The target is a VWFA domain-containing protein from the nematode Panagrolaimus, and the sequence shown may be only one domain of it. Its site centres on an exposed β-strand with hydrophobic side chains, bordered by charged and aromatic residues.

Target sequence: MTFTTDLVQAEKGFRLQYSSAFTSTPCNRDILLVINGLSSLGSQTNFLKELDFIANYLISNWTIGPQQTRVFLSLQVDIDFAIVYPFDYVPTLDILRQTILALTRDAPDVMQNNGTDFESLFRYGTDNTDSDTTFVHREGIEQIEIVFVAQNPIDDQDFYEATEFAHQSRDRYDTKLITIAMGQNIDVKKVGTLSYGEGFYFGADYPNLPSIAADVNKAICKSRVKGCGV

Starting minibinder, 88 residues: MSILEEIVEILERRGKRVEVYKRRDRDGNLVFDIIVYPNKNSDKVVFFIILIYKDGNPRRIILRPGRGTKYSEVRKVMRELRILRRRR

Predicted starting complex, target first:
Amino acid sequence: MTFTTDLVQAEKGFRLQYSSAFTSTPCNRDILLVINGLSSLGSQTNFLKELDFIANYLISNWTIGPQQTRVFLSLQVDIDFAIVYPFDYVPTLDILRQTILALTRDAPDVMQNNGTDFESLFRYGTDNTDSDTTFVHREGIEQIEIVFVAQNPIDDQDFYEATEFAHQSRDRYDTKLITIAMGQNIDVKKVGTLSYGEGFYFGADYPNLPSIAADVNKAICKSRVKGCGV
Amino acid sequence: MSILEEIVEILERRGKRVEVYKRRDRDGNLVFDIIVYPNKNSDKVVFFIILIYKDGNPRRIILRPGRGTKYSEVRKVMRELRILRRRR
Repeated sequence: MTFTTDLVQAEKGFRLQYSSAFTSTPCNRDILLVINGLSSLGSQTNFLKELDFIANYLISNWTIGPQQTRVFLSLQVDIDFAIVYPFDYVPTLDILRQTILALTRDAPDVMQNNGTDFESLFRYGTDNTDSDTTFVHREGIEQIEIVFVAQNPIDDQDFYEATEFAHQSRDRYDTKLITIAMGQNIDVKKVGTLSYGEGFYFGADYPNLPSIAADVNKAICKSRVKGCGV
Repeated sequence: MSILEEIVEILERRGKRVEVYKRRDRDGNLVFDIIVYPNKNSDKVVFFIILIYKDGNPRRIILRPGRGTKYSEVRKVMRELRILRRRR
């Protein structure tokens, strides 16, 4: 009998919440969290749904600390403009949540931002201009990058450049890239070719984003041997 | 006027003290670290602006808020930098 086999229907939501906590607790990761703040989101409402998903579902049971999971938070607000909160800025789950919730109150309307450049979302994970001392990789700790995508590539060159950034991130930092495609008209599989592979790409329309949180957290903690499928 | 000089000018007009440091990154790109203080009398950093050049052109702006910086200050500076970016 497994732990999950003693669930009752009235307790299903309660059990799922505990299961998410167990999934996120046993792993220790450096996470580059790339929040989409571009006009490709289509509305401020969609931006707020992205932030709500992150703050209330995705990160809800993360264990964050200097010897635990660390988060480097990036908000992309134009093609080549990001606001960043390094690992030491968000040293606890409460501070990370407060930072994300403050963005819901204080971020400008995303429809005022540029949003036509798919490849820009993938630049940060490969750009070693963030080699300042606050972004020091930990030996033996897997690096995860999570990219929230709200558009298809605009053409083949845009896709090629994004692919090159994804490969460079893997080659330089052994990053396991997760793609989260948001909205109805995103080619989830094509965007997913930029991810680390099977089990590392996801898609959902904005109202349904909460439904993928458990699976994204499983991917974050998934231990994989390079070269062969796990 | 270079984008760097424009950034500094905007910030100094708002009463900020600004320090600029030049470096190269791993790939040889020119990088300016722009450290922003609230005034001449404080050494508490309000935010960092990292300006990155690639192939001689300003390529990326990264805004990193200082600890305790109000989000209203971040929003104000972000608006200024976005306007500057679009003029390019």

All structures and binding effects described here were predicted by computation and are not experimental findings.

In the starting model, the binder's fourth strand paired with the target through backbone hydrogen bonds to target Asp80, Ala82 and Val84. Its second helix covered target Phe81 and Ile83. Each step was made on the parent, the best design up to that point.

## Step 1: Tyr71Gln

Tyr71Gln, in the second helix, was predicted to boost binding and gave the new parent. Both side chains rested against target Asp106. Elsewhere, binder Arg75 gained a salt bridge to that aspartate, and binder Asp25 and Ile50 reached target Ser131 and Asp132, although binder Val74 left target Ile83. The smaller glutamine may have let the binder settle differently.

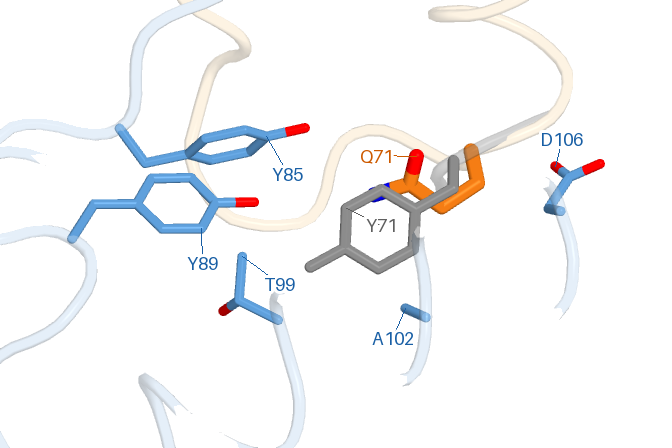
Tyr71Gln, with the old side chain in gray, the new one in orange and target residues, including Tyr85, Tyr89 and Asp106, in blue. Each close-up shows one of several predicted models, with close polar atoms joined by dashes; the text goes by what most predictions agree on, which may be fewer bonds.

## Step 2: Arg59Tyr

Arg59Tyr, on the fourth strand, left predicted binding about the same and was not kept. The arginine had sat near the like charge of target Arg123, whereas tyrosine lay against that residue. Any relief may have been offset by looser contact between binder Arg75 and target Asp106.

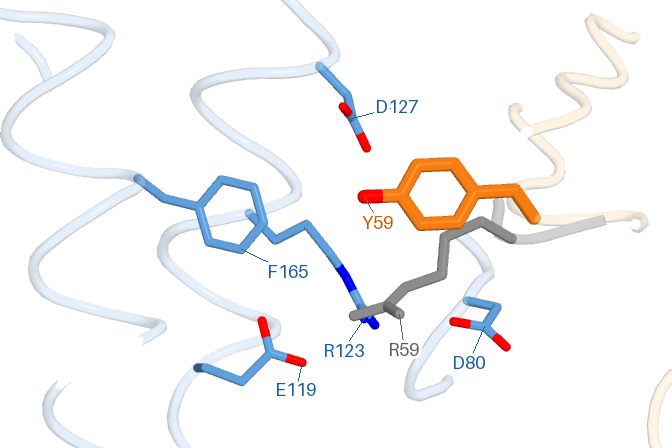
Arg59Tyr near target Asp80, Arg123 and Asp127.

## Step 3: Arg59Phe

With Arg59Phe, modelled binding was again unchanged, and the parent stood. This ring also met target Arg123, and binder Gln71 gained a hydrogen bond to target Tyr85. Neither aromatic residue helped, suggesting that the original repulsion cost little.

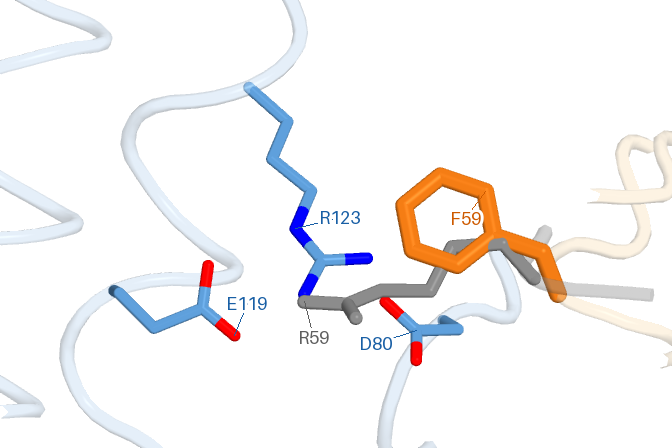
Arg59Phe with target Asp80, Glu119 and Arg123.

## Step 4: Ile52Thr and Arg64Leu

Ile52Thr on the third strand and Arg64Leu on the fourth were together predicted to diminish binding, and were discarded. Threonine gave up the isoleucine's contacts with target Asp127 and Ser131. Leucine still touched target Val84 and Pro86 but could not replace the arginine's salt bridge to target Asp132. Binder Asp25 and Ile50 also lost their interactions from step 1, so this whole flank probably loosened, though neither substitution was tested alone.

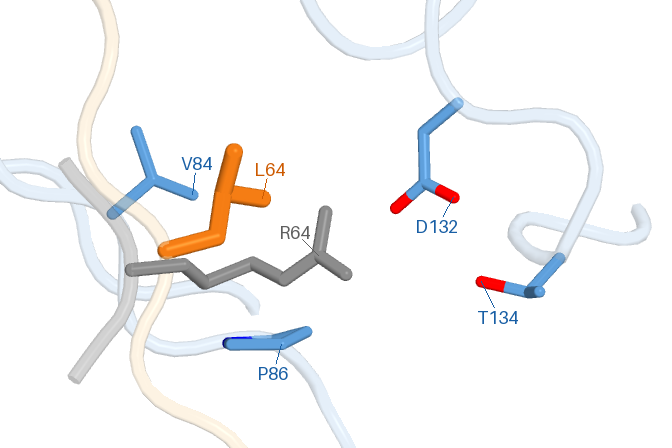
Arg64Leu with target Val84, Pro86, Asp132 and Thr134.

## Step 5: Asp25Asn

The first-strand substitution Asp25Asn made no appreciable difference to predicted binding and was set aside. Asparagine preserved the hydrogen bond to target Ser131, which apparently did not require a charged partner.

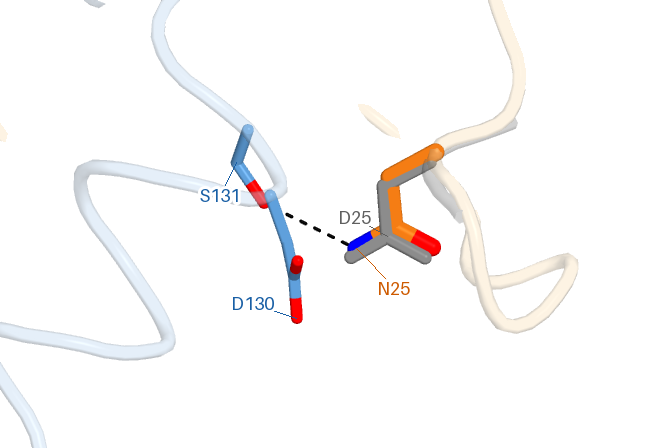
Asp25Asn beside target Asp130 and Ser131.

## Step 6: Arg59Gln

Predicted binding held level with Arg59Gln, so the arginine stayed. Glutamine removed the positive charge near target Arg123 and only grazed target Asp80. As with the aromatic replacements, neutralizing this position brought no evident benefit.

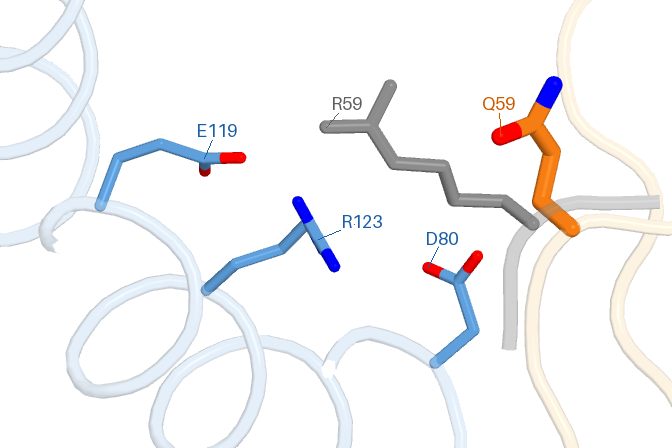
Arg59Gln near target Asp80, Glu119 and Arg123.

## Step 7: Arg26Leu

Arg26Leu, in a binder loop, was predicted to be neutral for binding and was not retained. Leucine stayed against target Asp130 but lost the hydrogen bond to target Tyr173 and the like-charge contact with target Arg172. The lost bond and the relieved repulsion may have cancelled.

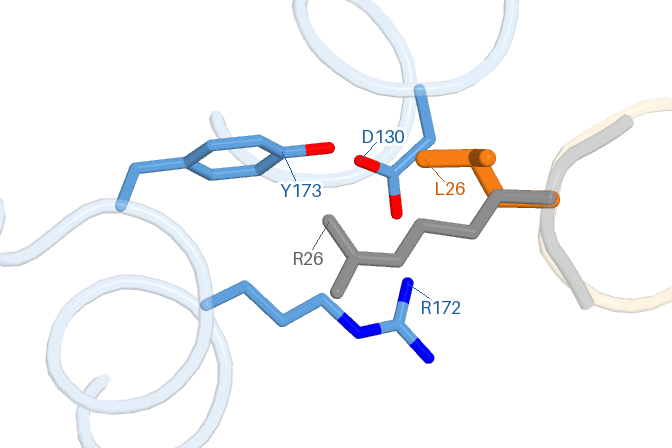
Arg26Leu with target Asp130, Arg172 and Tyr173.

## Step 8: Ser72Ala and Arg86Met

Combining Ser72Ala and Arg86Met in the second helix had little effect on computed binding, and neither was carried forward. The serine had only brushed target Asp106, and alanine made no lasting contact. Methionine leaned on target Asp80, giving up the arginine's salt bridge to target Asp78 and hydrogen bond to the target Gln112 backbone. Those polar links seemed replaceable.

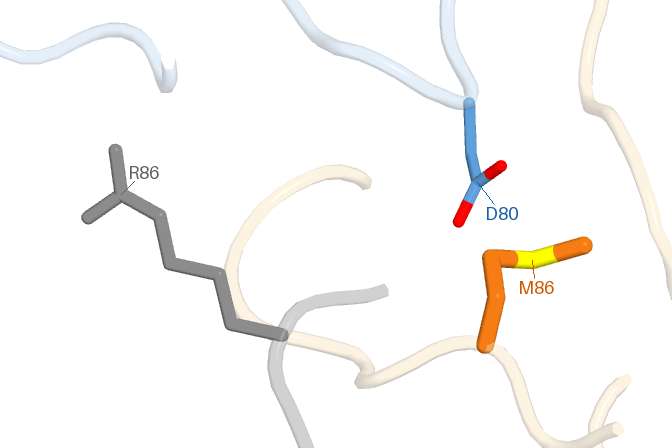
Arg86Met beside target Asp80, with the old binder superimposed on the new pose.

## Step 9: Arg60His

On the fourth strand, Arg60His neither boosted nor diminished predicted binding, leaving the parent in place. Histidine remained against target Asp80, Tyr124 and Asp127 and also reached target Phe81. It avoided repulsion from target Arg123, but the salt bridge to target Asp127 became a hydrogen bond, plausibly an even trade.

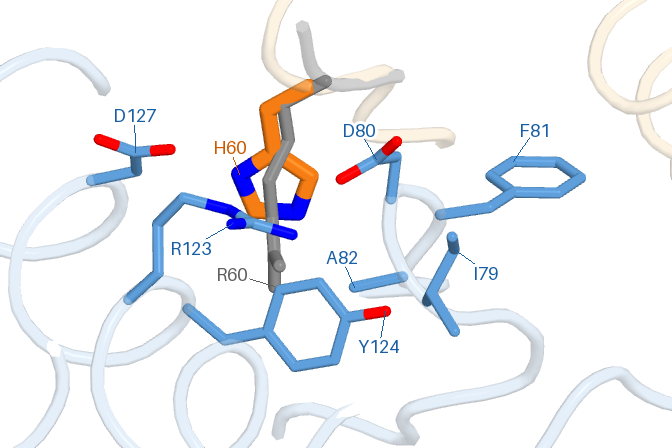
Arg60His among target Asp80, Phe81, Arg123, Tyr124 and Asp127.

## Step 10: Arg60Asp and Pro65Val

Arg60Asp and Pro65Val, both on the fourth strand, were predicted to boost binding and entered the parent. Aspartate turned repulsion from target Arg123 into a salt bridge and hydrogen-bonded to target Tyr124, at the price of facing the like charge of target Asp127, the arginine's former partner.

Valine has the backbone NH that proline lacks, and it extended the strand pairing with a hydrogen bond to target Val84. Its side chain kept contact with target Tyr85 and exchanged target Ile83 for Tyr89. Either substitution, or both, could account for the gain.

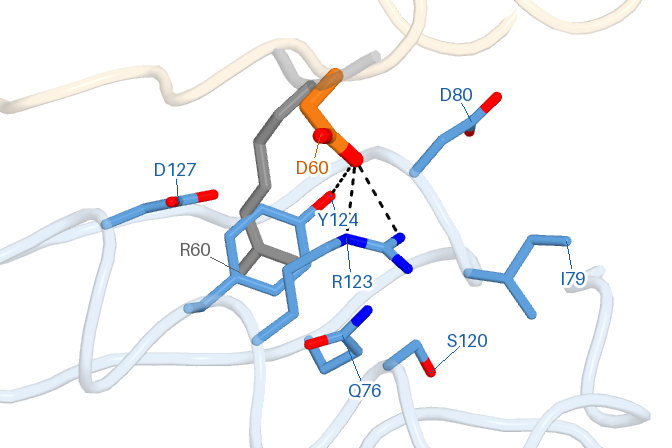
Arg60Asp among target Asp80, Arg123, Tyr124 and Asp127.

## Step 11: Ile61Leu

Ile61Leu matched the new parent in predicted binding and was not adopted. Either residue at this fourth-strand position contacted target Phe81 and made backbone hydrogen bonds to target Asp80 and Ala82, so side-chain branching appeared to matter little.

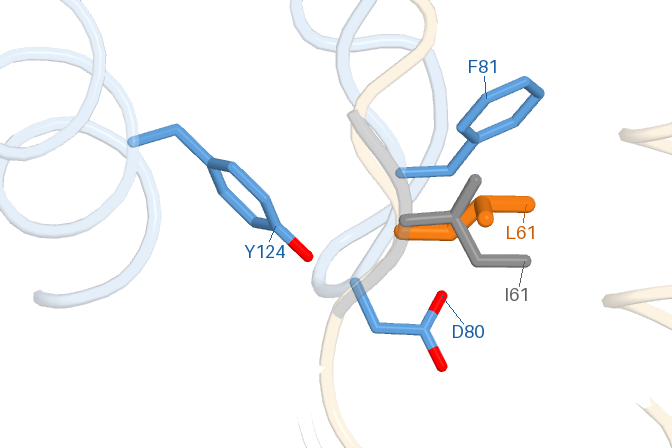
Ile61Leu with target Asp80, Phe81 and Tyr124.

## Step 12: Arg59Asp and Arg64Ala

The pair Arg59Asp and Arg64Ala was predicted to diminish binding sharply and was rejected. Aspartate formed no salt bridge to target Arg123 and merely skimmed target Asp80, another acid. Alanine retained contact with target Pro86 but lost target Val84 and the salt bridge to target Asp132. That bridge also vanished in step 4, pointing to a role for binder Arg64, although a second substitution accompanied its removal each time.

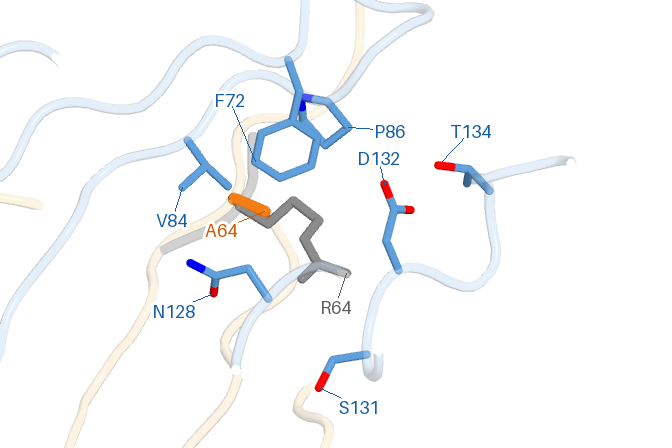
Arg64Ala with target Val84, Pro86, Asp132 and Thr134.

## Step 13: Met78Ala

A boost in binding was predicted for Met78Ala, in the second helix, and this design became the parent. Methionine had reached target Ile83, Ala107 and Pro108, whereas alanine sat against target Phe81 and Ile83. One turn along, binder Arg82 shifted from target Pro108 and Gln112 to contact target Val77 and form a salt bridge with target Asp78. Removing bulk may have let the helix fit the hydrophobic patch more closely.

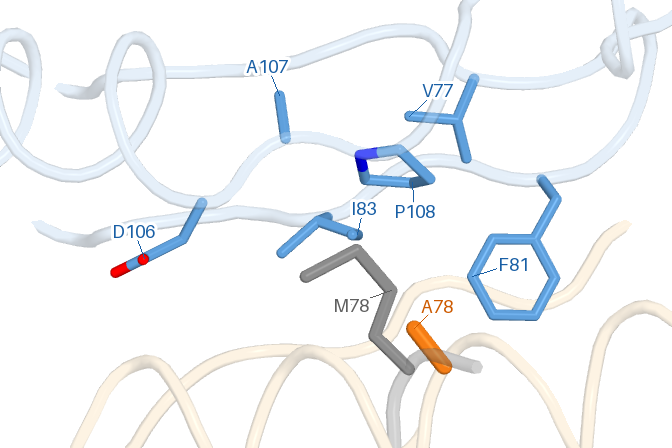
Met78Ala with target Val77, Phe81, Ile83, Ala107 and Pro108.

## Step 14: Gly66Ala

Gly66Ala, in the loop after the fourth strand, left modelled binding essentially unaltered, so glycine remained. Both residues made only glancing contact with target Tyr89. Binder Asp25 and Arg26 regained hydrogen bonds to target Ser131 and Tyr173, without evident benefit.

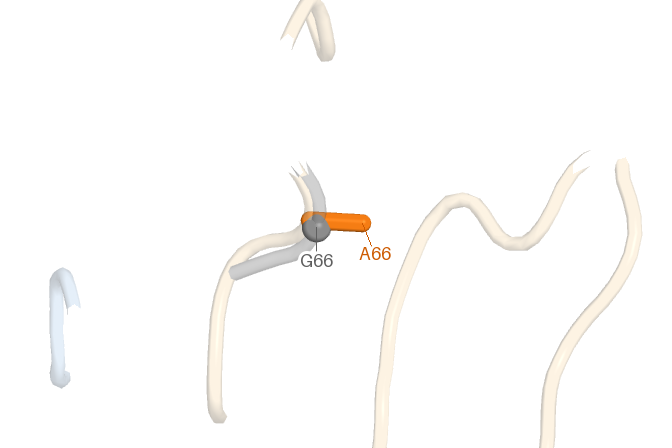
Gly66Ala, with no target residue near enough to be drawn.

## Step 15: Asp27Asn and Lys70Pro

The loop substitutions Asp27Asn and Lys70Pro produced no clear change in predicted binding and were not kept. Asparagine lost the salt bridge to target Arg172 but also escaped the like charge of target Asp130, perhaps a balanced exchange. Neither lysine nor proline at binder position 70 engaged the target consistently.

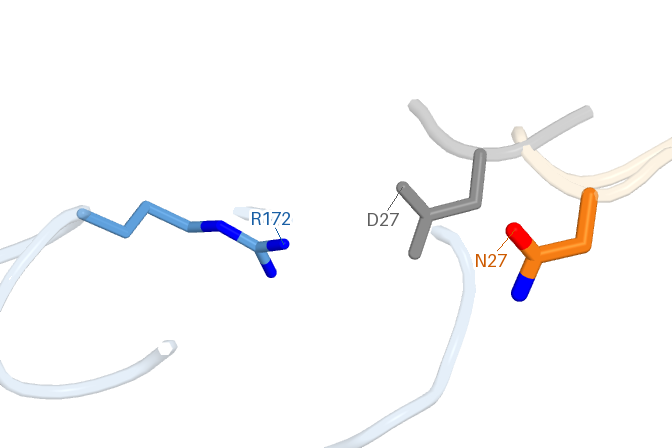
Asp27Asn near target Arg172.

## The final design and what the target wants

The best design came from step 13 and carried Arg60Asp, Pro65Val, Tyr71Gln and Met78Ala. It was predicted to bind far better than the starting design, with a confidently modelled interface.

Final sequence: MSILEEIVEILERRGKRVEVYKRRDRDGNLVFDIIVYPNKNSDKVVFFIILIYKDGNPRDIILRVGRGTKQSEVRKVARELRILRRRR

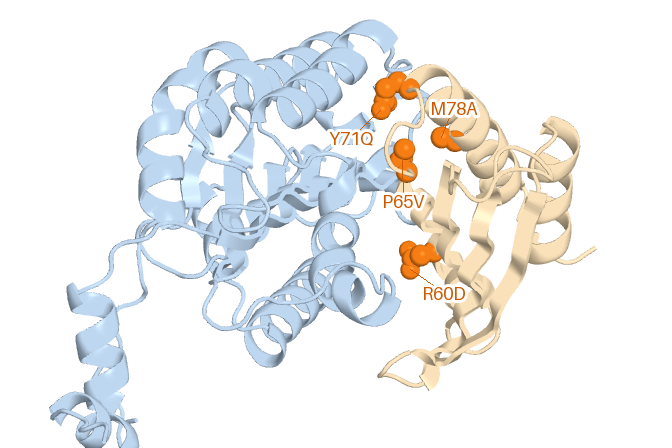
The final complex, with the target in pale blue, the binder in pale orange and side chains that differ from the start as orange spheres.

The predictions favored a binder strand paired with target Asp80, Ala82 and Val84 through the backbone of binder positions 61, 63 and 65. Aliphatic side chains there covered target Phe81, Ile83, Tyr85 and Tyr89, with isoleucine or leucine serving equally at 61. Binder Val65, with its free backbone NH, was favored jointly with Asp60, an acid facing target Arg123. On the binder helix, the models preferred less bulk, with glutamine at 71 and alanine at 78, while Arg75 and Arg82 paired with target aspartates.

The predictions argued for preserving binder Arg64 opposite target Asp132, and for caution with Ile52Thr and Arg59Asp, which accompanied its removal. They offered no reward for neutralizing binder positions 25, 26, 27, 59 or 86, even where that removed an apparent charge conflict.